Q: The target is the PerC family transcriptional regulator from Escherichia coli: MSTQKRRLEAVEDLIALKLEVAGCWRRASARWLTVMGEADITDAQREWLLRRREYCMSQIMPPGKVNSEK

The starting minibinder is: MSLTDVIDFLVEKGGKDIDDIEDVAIRVVRYLLSIYDPKEVLEVIKELIEDYESDLENAKKAGADPEIIRDLRNELKLLKALAKVVEKEIKKRA

Structure prediction before any mutation:
Amino acid sequence: MSTQKRRLEAVEDLIALKLEVAGCWRRASARWLTVMGEADITDAQREWLLRRREYCMSQIMPPGKVNSEK
Amino acid sequence: MSLTDVIDFLVEKGGKDIDDIEDVAIRVVRYLLSIYDPKEVLEVIKELIEDYESDLENAKKAGADPEIIRDLRNELKLLKALAKVVEKEIKKRA
């Protein structure tokens, strides 16, 4: 799923938002995973959630410092 | 789903049942050790403890809502209980 044509549909979750605002990136990522497990999300929402989790995880490991083994 | 994701999910869910955190910890460890290597589980738990401690500190500095701080404290408490149960199991098997 990429940006070329897949409609992304943002999901609102107050707990996850508060965690992100407070800089609680590990816990925010875990909260978004819980939200993704709810039975009534659409495929567009699931794709948005996957990308949001990736964003949260990147904040735990700043982009300029991710594993540079190659 | 990674081991880290599994532990995160179980800790979030189990952290809401603070009345019996030790029983929750034993049940969670029993599940994890039925699937995963105890040393691997312990290593991930230790990393999560560091991450959750950082999250709690950030929440306090940001003035996060009291329920956010309370939940983080409970989740961190459960993580520490998990580590103790896994450490005891590793020592018992050694």

A: Every structure and outcome here reflects how a predictive model sees the interface, and none is a laboratory measurement.

Q: What does p.Glu12Asp do in the binder's first helix?

A: Predicted affinity holds steady, so the baseline, the best design so far, stays. The shorter acid keeps a salt bridge to target Arg27 and a hydrogen bond to Thr34, but gives up the Arg31 bridge and its packing, which appear dispensable.

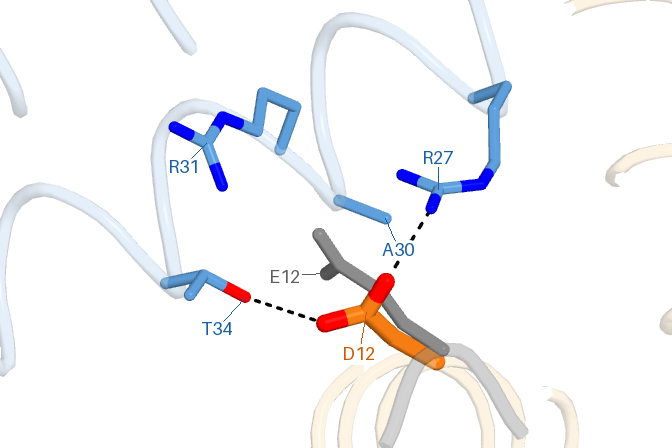
p.Glu12Asp beside target Arg27, Ala30, Arg31 and Thr34, with the old side chain gray, the new one orange and target residues blue. In every panel, a dashed line is a polar contact in that particular model; the text follows the consensus of the predictions, so the two can differ.

Q: And p.Leu48Tyr, in the third helix?

A: It is predicted to boost binding and becomes the baseline. Leucine only rests against target Arg26, whereas tyrosine also hydrogen-bonds to it, probably suiting arginine's mix of hydrocarbon stem and polar tip. Meanwhile, binder Asp8 switches its salt bridge from target Arg26 to Arg53, and binder Glu12 releases Arg31.

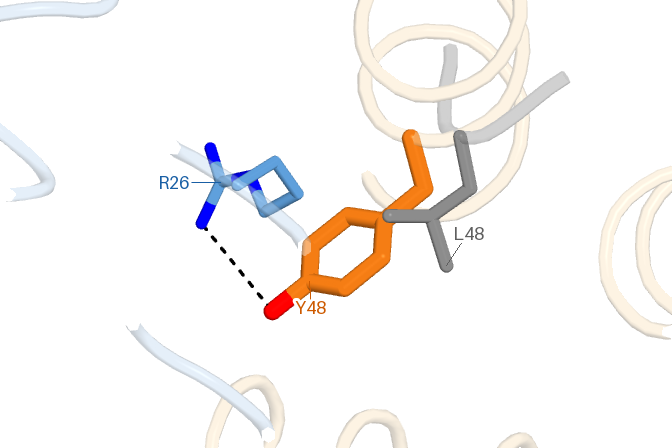
p.Leu48Tyr beside target Arg26.

Q: How does the loop substitution p.Asp65Glu fare?

A: The computed effect is neutral, and it is not kept. Both acids pair with target Lys18. Glutamate also lies against the lysine, to no evident benefit.

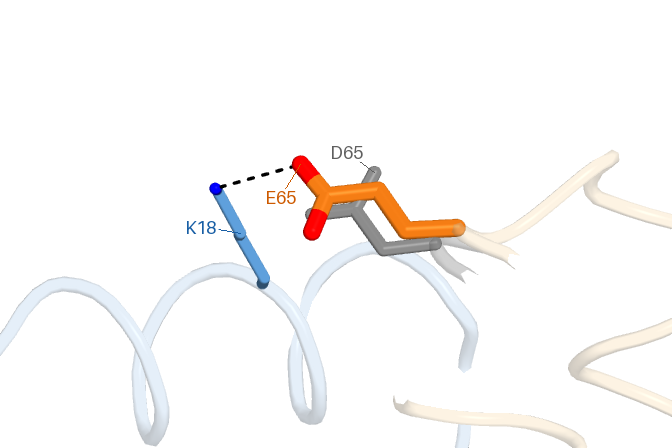
p.Asp65Glu beside target Lys18.

Q: What about p.Ile18Pro/p.Asp20Tyr/p.Ala64Leu/p.Asp65Glu, all in loops?

A: This mutant is more likely to bind, by the model, and all four substitutions enter the baseline. Binder positions 18 and 20 have no lasting target contact before or after. Leu64 settles onto target Ala22, which alanine only grazed, and Glu65 again adds packing on Lys18, while binder Asn58 loses its packing on Gly23. The larger hydrophobic contact at 64 could explain the gain, but its effect is not isolated.

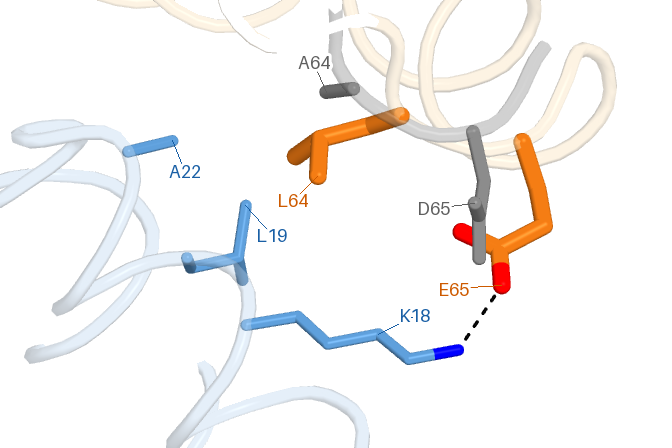
p.Ala64Leu and p.Asp65Glu beside target Lys18, Leu19 and Ala22.

Q: What happens with p.Leu64Phe?

A: Predicted affinity is essentially unchanged, so leucine stays. The ring reaches beyond target Ala22 to Lys18 and Leu19, but binder Ala62 and Glu65 lose their packing on Ala22 and Lys18. The gains and losses may cancel.

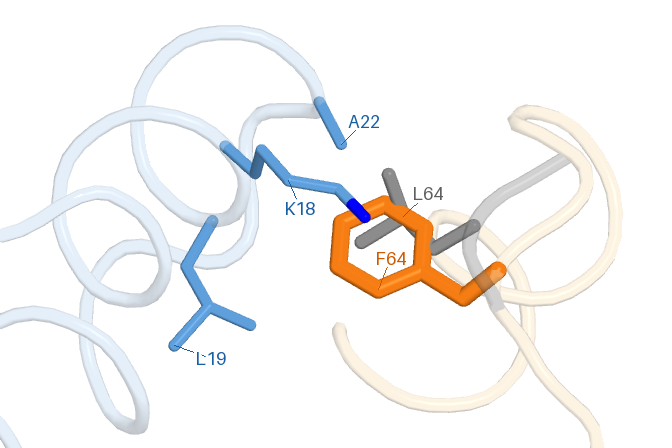
p.Leu64Phe beside target Lys18, Leu19 and Ala22.

Q: And p.Glu47Gln, in the third helix?

A: The model sees no real change in binding, and the baseline stands. Glutamate has no persistent target contact, and glutamine merely brushes target Arg26.

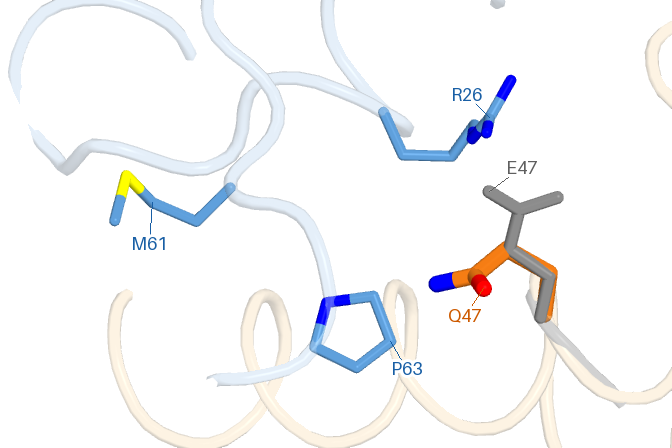
p.Glu47Gln with target Arg26, Met61 and Pro63.

Q: What of p.Glu47Ala?

A: It too is computed to be neutral and is set aside. Neither residue holds onto the target, so trimming the side chain removes no regular contact.

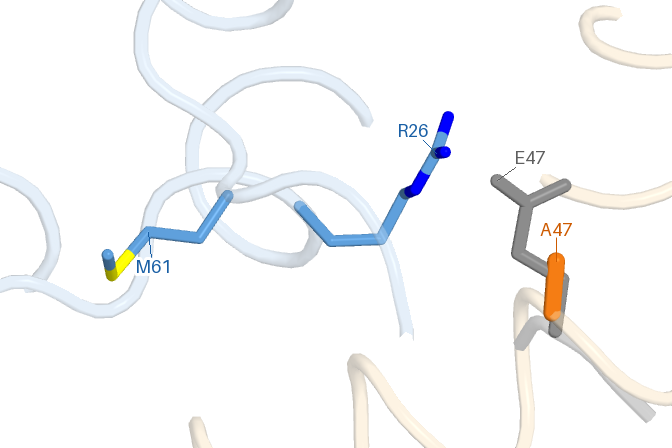
p.Glu47Ala with target Arg26 and Met61.

Q: How does p.Glu12Trp/p.Leu64Lys/p.Leu72Ala/p.Glu75Phe compare?

A: Predicted affinity falls sharply, and the mutant is dropped. In the baseline, Glu12 contacts target Thr34, Leu64 covers Ala22, and Leu72 and Glu75 of the fourth helix meet Arg27, the latter with a salt bridge. The model cannot place the mutant reliably, so its contacts are unknown and no single substitution can be blamed.

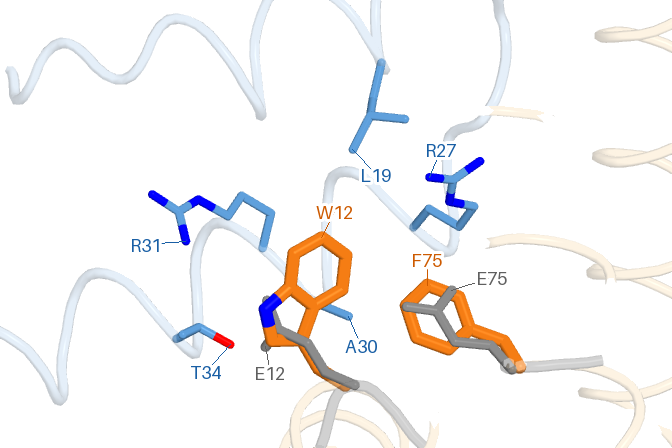
p.Glu12Trp and p.Glu75Phe with target Leu19, Arg27, Ala30, Arg31 and Thr34.

Q: What does p.Glu47Met do?

A: Predicted binding stays level, and Glu47 remains. Methionine only skims target Arg26. With acidic, polar, small and hydrophobic residues faring alike, this position seems peripheral.

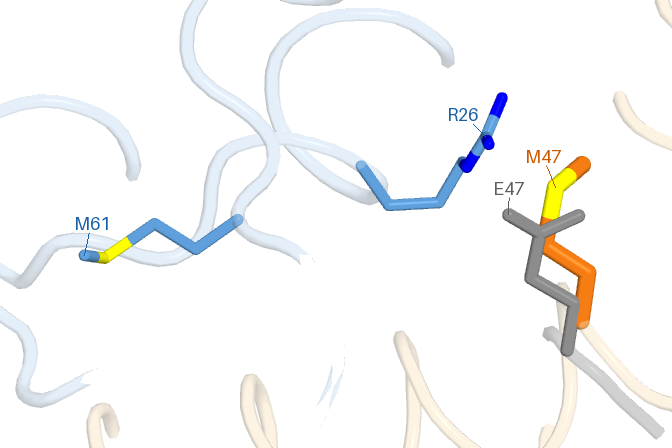
p.Glu47Met with target Arg26 and Met61.

Q: And p.Glu12Ala/p.Pro38Val/p.Ile69Val/p.Glu75Ala?

A: The mutant is about as likely to bind as the baseline, by the model, and is not adopted. Ala12 loses the hydrogen bond to target Thr34 and only grazes it and Arg27. Ala75 gives up both packing and a salt bridge with Arg27. Positions 38 and 69, in the third and fourth helices, make no sustained target contact either way. Both glutamates therefore look expendable, unless the valines compensate.

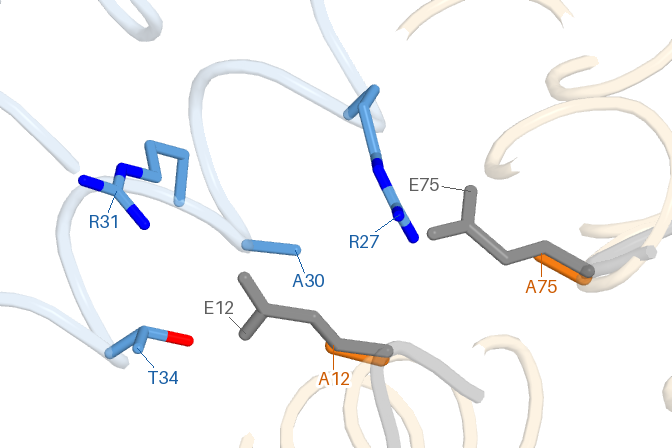
p.Glu12Ala and p.Glu75Ala with target Arg27, Ala30, Arg31 and Thr34.

Q: What comes of p.Glu12Met/p.Tyr48Glu/p.Tyr52Arg/p.Glu65Trp?

A: It is computed to be strongly unfavorable, so the baseline holds. Met12 leaves target Thr34 for Arg27 and Ala30, and Glu48 replaces tyrosine's hydrogen bond to Arg26 with a salt bridge. Trp65 lies against target Leu14 and Lys18 without the former charge pairing, while binder Leu64 gains Leu19. In the third helix, Tyr52 rested on target Arg26 and Arg27, but Arg52 instead brings a positive charge near Arg27. Repulsion is a plausible cause, though the other substitutions may contribute.

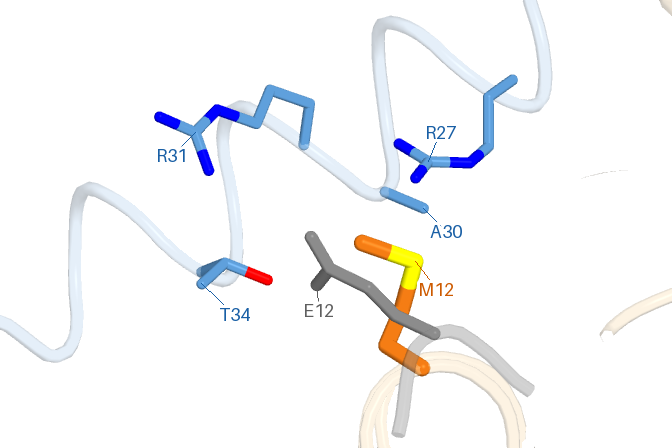
p.Glu12Met beside target Arg27, Ala30, Arg31 and Thr34.

Q: How about p.Asp5Ser/p.Glu12Arg/p.Tyr48Val/p.Leu64Lys?

A: This combination is predicted to diminish binding greatly and is discarded. No dependable bound arrangement emerges. It replaces the first helix's Asp5, which meets target Leu33 and pairs with Arg53, along with the residues contacting Thr34, Arg26 and Ala22. Trading acids away and adding positive charge may suit this arginine-rich surface poorly, but the effects cannot be separated.

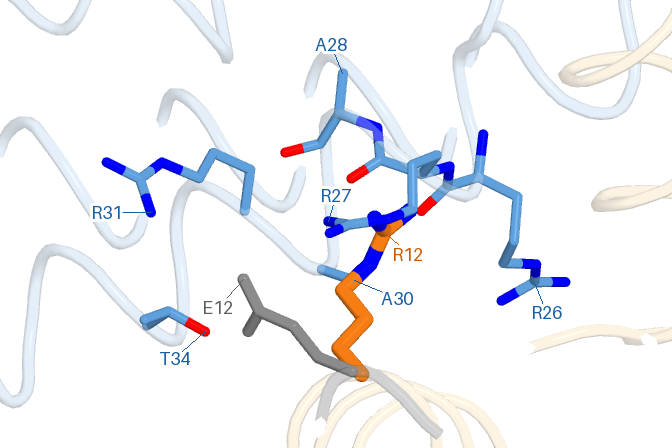
p.Glu12Arg, overlaid on the earlier design's pose, with target Arg26, Arg27, Ala28, Ala30, Arg31 and Thr34.

Q: What does p.Leu72Tyr do in the fourth helix?

A: The mutant is far less likely to bind, by the model, and leucine stays. Tyrosine extends the packing from target Arg27 to Leu19 and Cys24, and binder Asp71 gains a salt bridge to Arg27. However, binder Tyr48 loses its hydrogen bond to Arg26, and Asp55 its bond to the Trp25 backbone. The bulky ring may push the third helix out of position, so added contacts need not mean a better fit.

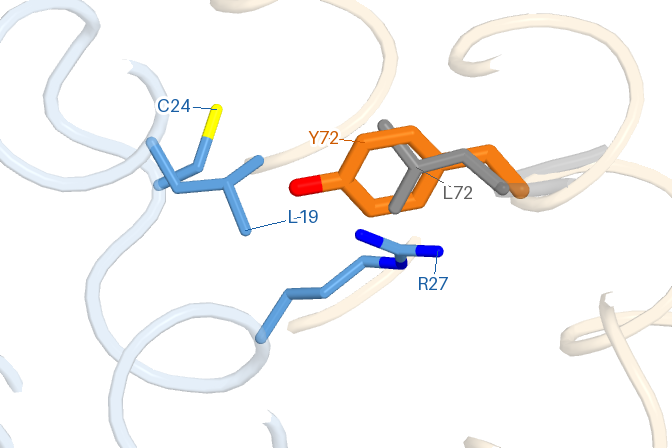
p.Leu72Tyr beside target Leu19, Cys24 and Arg27.

Q: And p.Phe9Leu, in the first helix?

A: Predicted affinity rises, making this the new baseline. Phenylalanine hardly reaches target Leu33, whereas leucine nestles against it. The smaller, branched side chain probably fits this hydrophobic spot better than a flat ring.

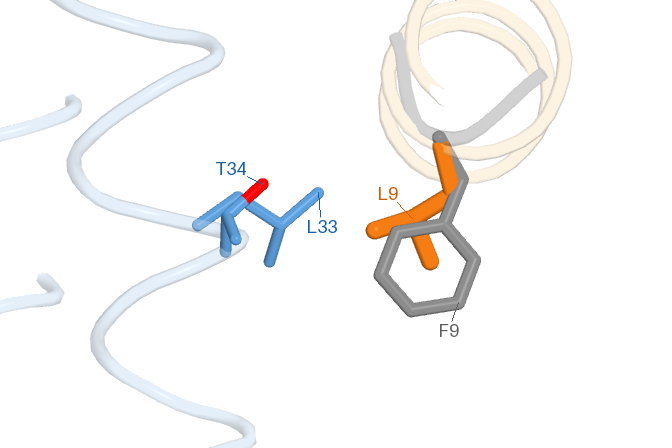
p.Phe9Leu beside target Leu33 and Thr34.

Q: What about the reversion p.Glu65Asp?

A: Computed binding is much the same, and Glu65 is retained. The packing on target Lys18 goes but the salt bridge survives, again suggesting that either acid serves.

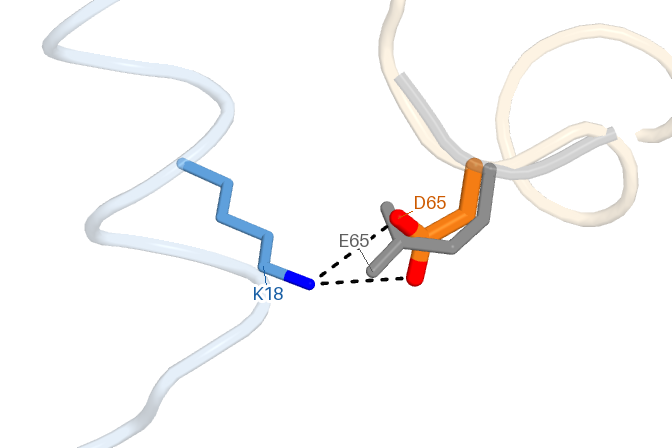
p.Glu65Asp beside target Lys18.

Q: How does p.Thr4Glu fare, in the first helix?

A: It makes no appreciable difference to predicted affinity and is left out. Threonine brushes target Arg53 and Met57, while glutamate brushes Arg26 and Arg53 without forming a salt bridge. Merely placing an acid near arginines seems insufficient.

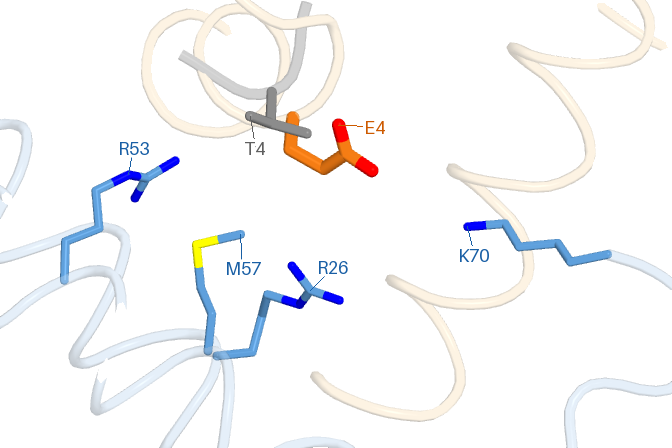
p.Thr4Glu with target Arg26, Arg53, Met57 and Lys70.

Q: And p.Asn58Lys, in the third helix?

A: The prediction is neutral, so asparagine stays. Lysine leans on Gly23, in a target loop, instead of hydrogen-bonding to its backbone. Binder Asp55 also loses its bond to Trp25, suggesting that this loss alone does not explain the p.Leu72Tyr result.

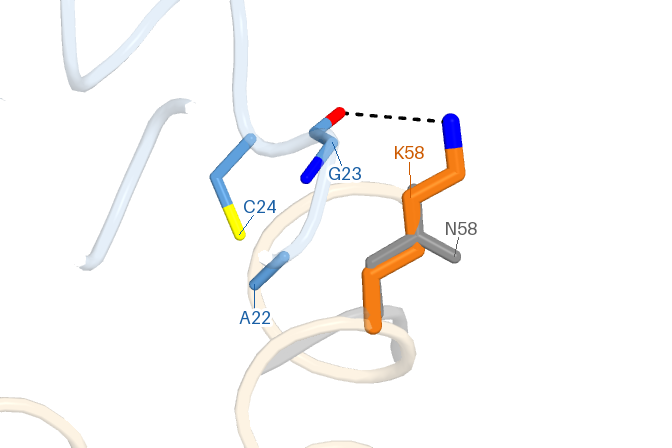
p.Asn58Lys beside target Ala22, Gly23 and Cys24.

Q: What does p.Asp51Gln do in that helix?

A: Predicted affinity neither rises nor falls appreciably, and the baseline is kept. Glutamine loses the salt bridge to target Arg26 but still rests on it and also reaches Ile60. Binder Asp8 resumes pairing with Arg26, which may compensate.

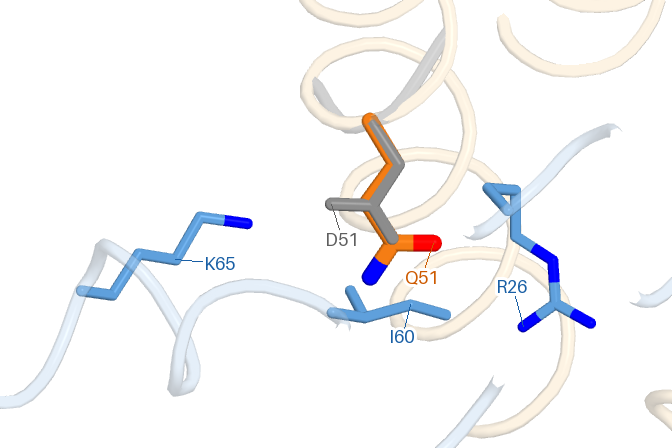
p.Asp51Gln with target Arg26, Ile60 and Lys65.

Q: Which design is best overall?

A: The one carrying p.Phe9Leu/p.Ile18Pro/p.Asp20Tyr/p.Leu48Tyr/p.Ala64Leu/p.Asp65Glu is far more likely to bind than the start, by the model, and its interface is confidently predicted.

Its sequence is: MSLTDVIDLLVEKGGKDPDYIEDVAIRVVRYLLSIYDPKEVLEVIKEYIEDYESDLENAKKAGLEPEIIRDLRNELKLLKALAKVVEKEIKKRA

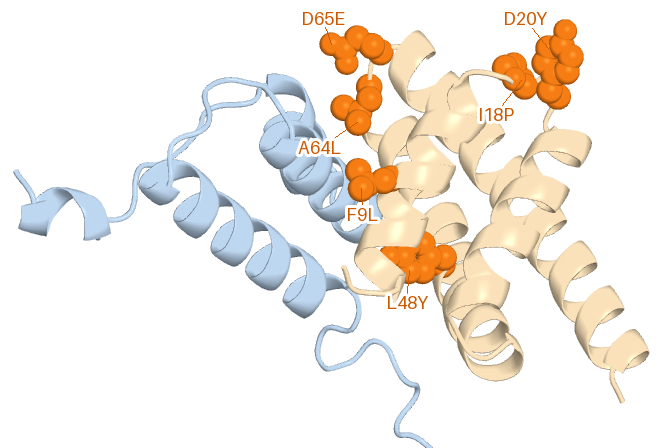
The whole final complex, with the target pale blue, the binder pale orange and side chains that differ from the start as orange spheres.

Q: What does this target want from a binder?

A: The predictions favor acids and tyrosines around target Arg26 and Arg27. Binder Tyr48 packs and hydrogen-bonds there, Tyr52 lies against both arginines, and Asp51 pairs with Arg26, though glutamine is tolerated at 51. Binder Asp55 hydrogen-bonds to the target backbone from Trp25 to Arg27, but its importance is untested.

On either side, they favor leucine at binder position 9 against target Leu33, and leucine or phenylalanine at 64 against Ala22. Binder Asp5 and Asp8 pair with target Arg53, and either acid at 65 pairs with Lys18. Positions 4, 12, 47, 58 and 75 accept some change without predicted gain.

The clearest thing to avoid is tyrosine in place of binder Leu72, beside target Arg27. Positive charge at binder positions 12, 52 and 64 also looks risky, although that evidence comes only from combined substitutions.